Nanobody mutations against a DUF971 domain-containing protein

The target is a DUF971 domain-containing protein from Endozoicomonadaceae.

Target sequence: MNRRIPTALNVHKISKELSLQYSSDESYKLKAEYLRVLSPSAEVRGHGNPVLQIGKLNIGIIEVEVIGCYAIQISFDDGHDSGIYSWDYLYDLCLNHDTHWDNYIQKIHEAGASRDPAISTVRFL

Starting nanobody: QVQLVESGGGLVQAGGSLRLSCAASGFTSGIRLVWWYRQAPGKEREWVAAIRASTGDTWYADSVKGRFTISRDNAKNTVYLQMNSLKPEDTAVYYCNVRVRLSPDRLEKYWGQGTQVTVSA

All structures and binding effects described here are computed predictions, and none has been measured.

The first variant is Leu33Gly/Trp35His, in the nanobody's CDR1. The starting design has no reliably modelled position on the target, so the old residues have no assignable contacts. The pair is predicted to impair binding. It strips away hydrophobic bulk, which may matter, but this variant cannot be placed either.

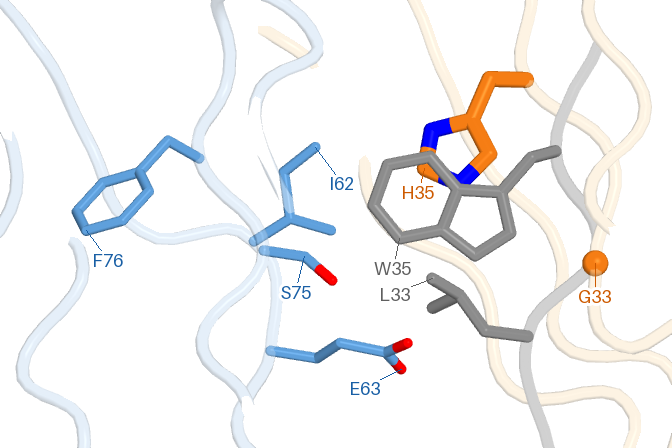
Leu33Gly/Trp35His near target Ile62, Glu63, Ser75 and Phe76, with old side chains gray, new ones orange and target residues blue. Throughout, dashed lines are the polar contacts of just the one model drawn; the description keeps to bonds found in a majority of the models.

Leu33Tyr/Trp35Gln puts an aromatic ring and a polar amide at the same two positions. Predicted binding is weaker than for the starting design, and the placement stays uncertain. Both variants so far remove Trp35, a possible common cause that neither isolates.

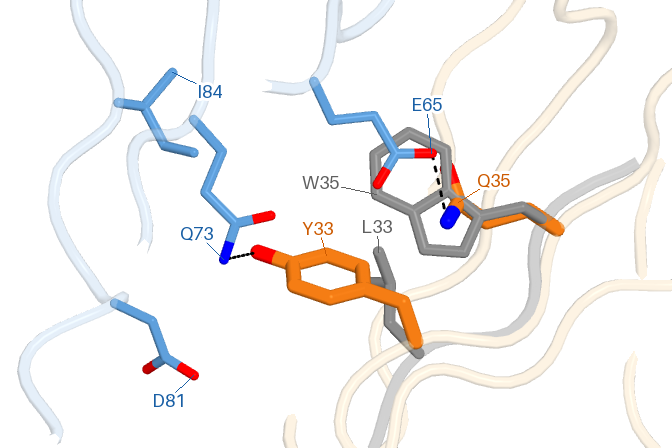
Leu33Tyr/Trp35Gln with target Glu65, Gln73, Asp81 and Ile84, the old binder overlaid on the new pose.

Trp35Tyr/Leu107Tyr places one tyrosine in CDR1 and another in CDR3, replacing residues whose partners are unknown. The variant is inferior by the score. No dependable complex emerges to explain why, but keeping position 35 aromatic is not enough in this pairing.

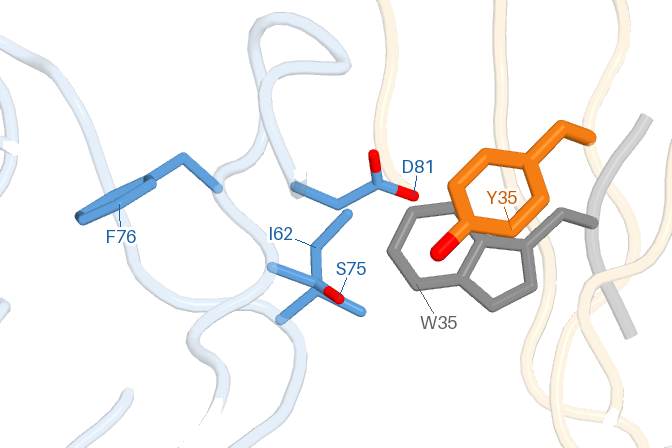
Trp35Tyr with target Ile62, Ser75, Phe76 and Asp81.

Arg32Lys/Arg99Glu keeps a positive charge in CDR1 and reverses one in CDR3, again without known contacts. These mutations are predicted to impair binding. The binding mode remains undefined, so the effect cannot be traced to any charge pairing.

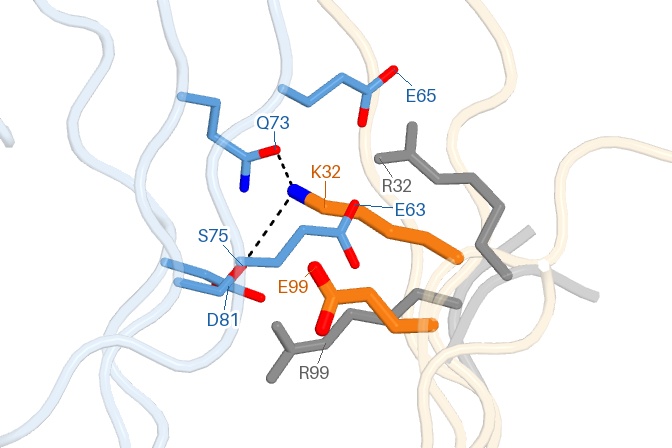
Arg32Lys/Arg99Glu with target Glu63, Glu65, Gln73, Ser75 and Asp81, the old binder overlaid on the new pose.

Trp35Tyr/Arg52Val combines the smaller ring at 35 with a short hydrophobic residue in place of a CDR2 arginine. Predicted binding is weaker than for the start. Neither design docks convincingly, leaving the reason open.

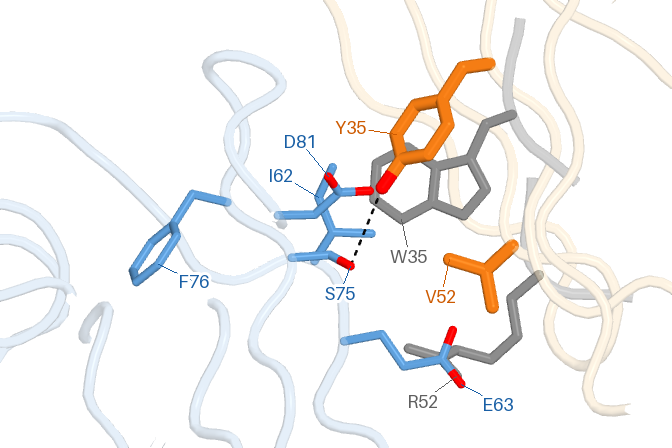
Trp35Tyr/Arg52Val with target Ile62, Glu63, Ser75, Phe76 and Asp81.

Arg32Tyr/Arg52Asp removes positive charges from CDR1 and CDR2 and adds a negative one. By the score it is inferior, and the starting design remains the current lead. A more negative binder may suit acidic parts of the target poorly, though there are no trustworthy contacts to confirm this.

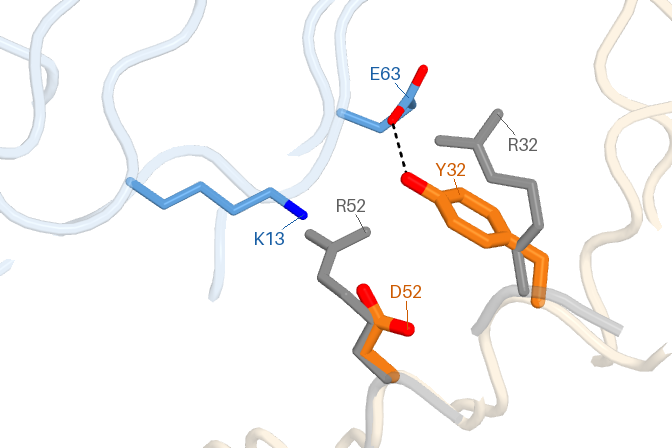
Arg32Tyr/Arg52Asp with target Lys13 and Glu63, the old binder overlaid on the new pose.

Leu33Ile/Arg106Ser changes side-chain branching in CDR1 and swaps a long, charged CDR3 residue for a small polar one. Neither old residue has an established partner. The variant is predicted to improve binding and becomes the current lead. The nanobody now takes a defined position, with its Ile33 resting against Glu63 on a target strand, while Ser106 makes no persistent contact. The beta-branched isoleucine may fit that strand better, or losing the arginine may help CDR3 settle. The two effects cannot be separated.

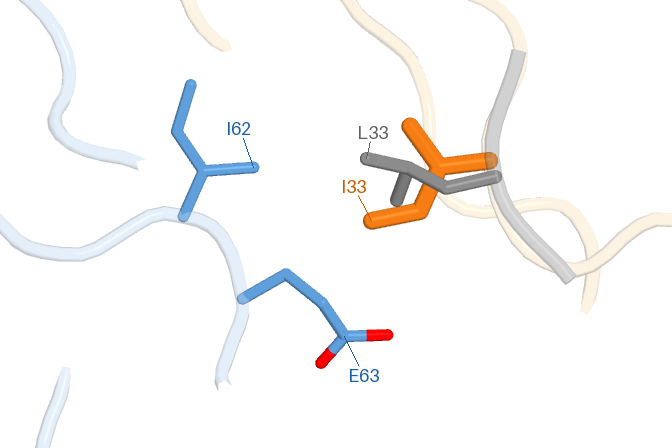
Leu33Ile with target Ile62 and Glu63.

Thr55Asp/Arg99Gln is made on this new lead. In CDR2, Thr55 has no lasting target contact, while Arg99 in CDR3 hydrogen bonds to target Ser75 and forms a salt bridge with target Asp81. Predicted binding is much stronger, and both mutations are carried forward.

Gln99 hydrogen bonds to both Ser75 and Asp81, whereas Asp55 still has no steady partner. The interface also shifts. Binder Ile33 moves from target Glu63 to Ile62, which binder Trp47 leaves. Binder Trp35 gains packing against target Gly79, and binder Thr58 gains a backbone hydrogen bond to target Lys13. The shorter, neutral glutamine plausibly lets the surfaces seat better while satisfying the same polar groups, although Asp55 may contribute indirectly.

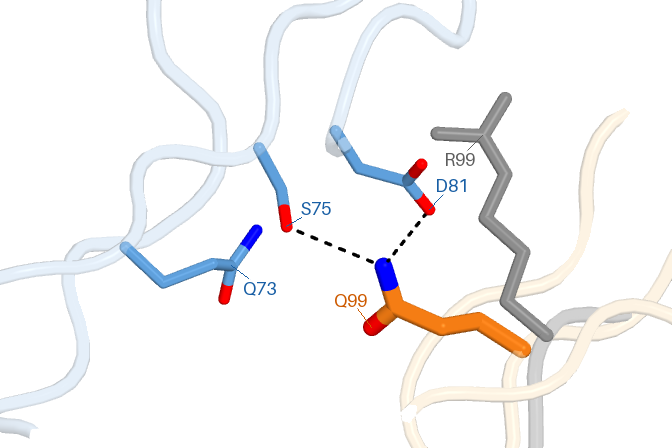
Arg99Gln with target Gln73, Ser75 and Asp81, the old binder overlaid on the new pose.

Arg52Leu/Leu107Phe alters two contact residues. Arg52 lies against target Ile62 and hydrogen bonds to its backbone, and Leu107 sits against target Gln73 and Asp81. The variant is far inferior by the score, and it no longer has a reliable placement. Leucine's side chain cannot supply the hydrogen bond, and a rigid phenyl ring may fit poorly at 107. Either could account for the loss.

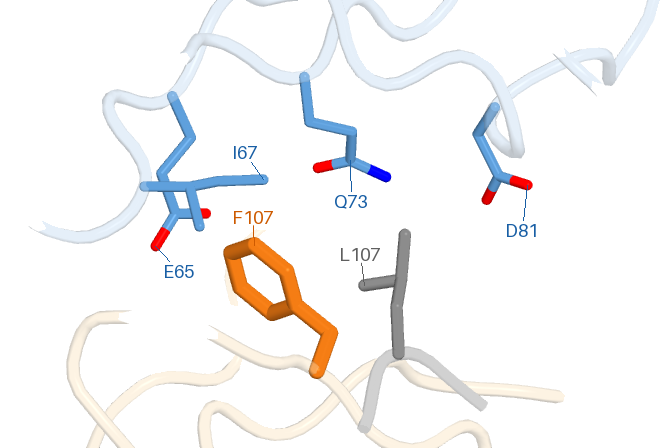
Leu107Phe with target Glu65, Ile67, Gln73 and Asp81.

Gly30Ser/Asp55Thr adds a small side chain in CDR1 and restores the original threonine in CDR2. Neither old residue touches the target consistently. Predicted binding is much weaker, and the docking becomes uncertain. Direct contacts do not explain this. Glycine may permit a loop shape that serine disfavors, or the charge at 55 may matter, though an earlier lead held a defined position with Thr55.

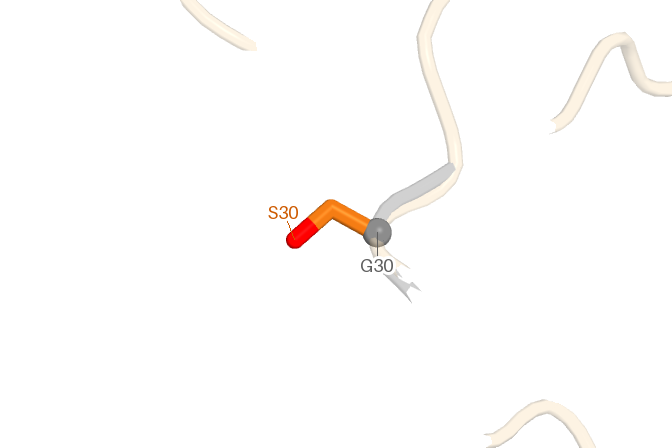
Gly30Ser, with the variant overlaid on the earlier design's pose and no target residue near enough to draw.

Thr58Ala/Lys109Arg changes CDR2 and CDR3. Thr58 bonds to target Lys13 through its own backbone. Lys109 hydrogen bonds to the backbone of target Gly79, and both packs against and forms a salt bridge with target Asp81. The variant is superior by the score and becomes the current lead. Ala58 keeps the backbone bond, which needs no threonine side chain. Arg109 retains both polar interactions, and its packing moves to Gly79. Its broad guanidinium group may span this target loop better than lysine's amine, but the alanine could share the credit.

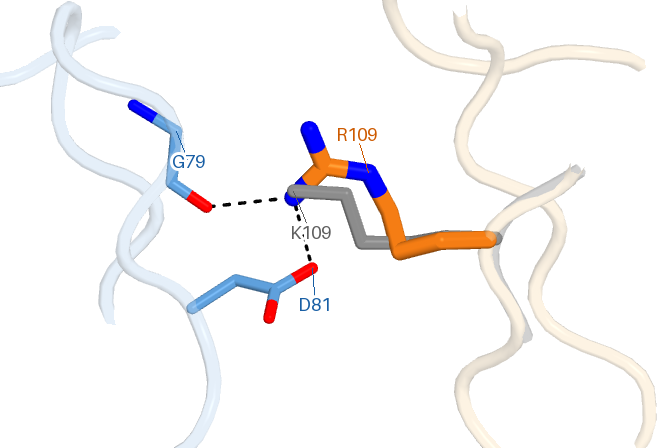
Lys109Arg with target Gly79 and Asp81.

Arg101Glu/Leu107Asn falls within CDR3, where Arg101 forms a salt bridge with target Glu65 and Leu107 contacts target Gln73 and Asp81. The pair is predicted to impair binding severely. Glu101 now puts a negative charge beside Glu65. Asn107 hydrogen bonds to Glu65 and Gln73, and binder Trp35 and Asp105 gain bonds to the target backbone at Phe76 and Gly68, respectively. Charge repulsion and the lost leucine packing probably outweigh these additions, since new hydrogen bonds often just replace bonds to water.

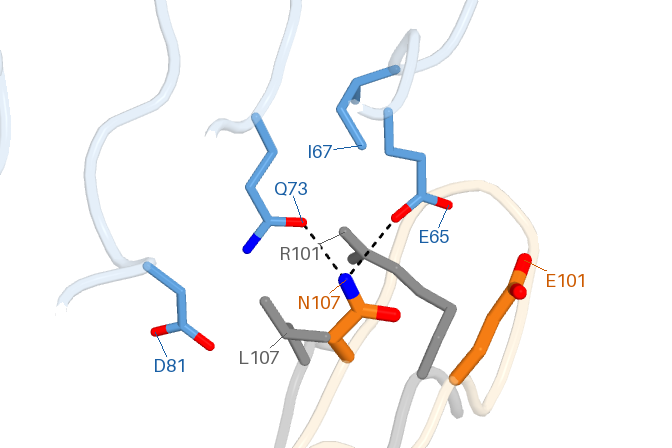
Arg101Glu/Leu107Asn with target Glu65, Ile67, Gln73 and Asp81.

Arg32His/Arg101Lys replaces the arginines facing the target's acidic strand. Arg32 forms salt bridges with target Glu63 and Glu65, and Arg101 with Glu65. Predicted binding is weaker than for the current lead. His32 touches and hydrogen bonds to Glu63 but makes neither salt bridge, while Lys101 lies against Glu65 and keeps the ion pair. The shorter, mostly neutral histidine is the likelier cause, though it is not tested alone.

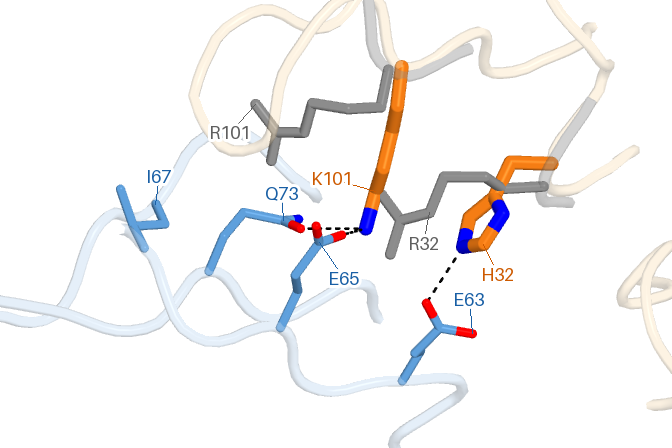
Arg32His/Arg101Lys with target Glu63, Glu65, Ile67 and Gln73.

Ile33Ser/Arg52Asn changes two residues that lean on target Ile62, with Arg52 also bonding to its backbone. By the score, the variant is far inferior. It has no dependable position on the target, possibly because the short polar replacements can neither cover Ile62 nor reach its backbone.

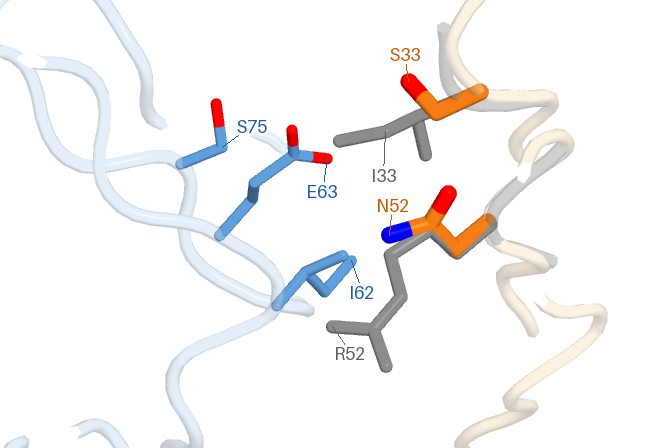
Ile33Ser/Arg52Asn with target Ile62, Glu63 and Ser75, the variant overlaid on the earlier design's pose.

Arg32Ala/Trp35Ser shortens two CDR1 side chains. Arg32 pairs with target Glu63 and Glu65, while Trp35 covers target Ile62 and Gly79 and hydrogen bonds to the backbone of target Asp77. Predicted binding is much weaker, and the complex can no longer be modelled with confidence. Removing charge pairing and a broad packing surface together is the likely reason.

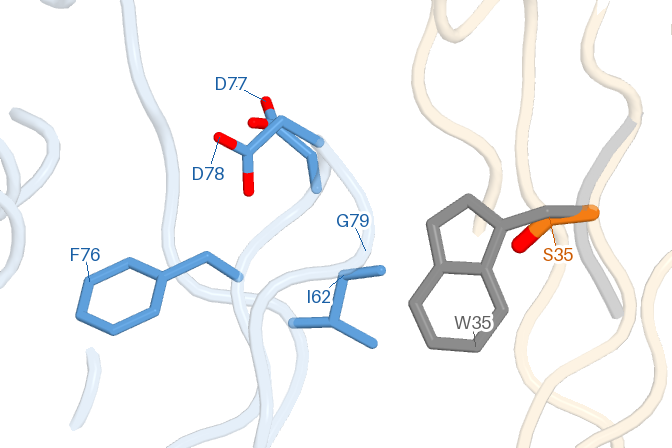
Trp35Ser with target Ile62, Phe76, Asp77, Asp78 and Gly79, the variant overlaid on the earlier design's pose.

The best design overall carries Leu33Ile/Thr55Asp/Thr58Ala/Arg99Gln/Arg106Ser/Lys109Arg. Its predicted binding is much stronger than that of the start, and its interface is modelled with confidence.

Final sequence: QVQLVESGGGLVQAGGSLRLSCAASGFTSGIRIVWWYRQAPGKEREWVAAIRASDGDAWYADSVKGRFTISRDNAKNTVYLQMNSLKPEDTAVYYCNVQVRLSPDSLERYWGQGTQVTVSA

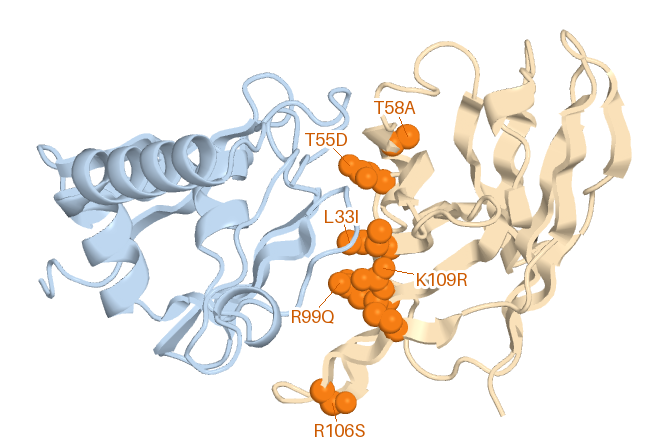
The final complex, with the target pale blue, the binder pale orange and side chains that differ from the start as orange spheres.

The predictions favor a binder that covers target Ile62 with substantial side chains and meets the nearby acids with positive charge. Binder Ile33, Trp35, Arg52 and Trp59 surround Ile62, with Trp35 and Arg52 also bonding to the target backbone. Arginines at 32 and 101 pair with the target's Glu63/Glu65 strand. Around target Asp81, the favored set is a neutral glutamine at 99 that also reaches target Ser75, a leucine at 107 for packing, and an arginine at 109 that also reaches target Gly79.

Binder Asp57 and the backbone at 58 hold target Lys13. Framework Tyr37 and Trp47 meet the target's Asp77/Asp78 loop, and framework Asp62 bonds to target Asn58. Binder positions 37, 47, 57, 59 and 62 are never varied, so their preferences are untested.

The predictions argue against a negative charge facing target Glu65, against smaller side chains around target Ile62, and against trading salt bridges and packing for extra hydrogen bonds. They also favor keeping binder Gly30 and Asp55 together, despite their lack of steady contacts. Because every variant pairs two mutations, each single-position preference remains an inference.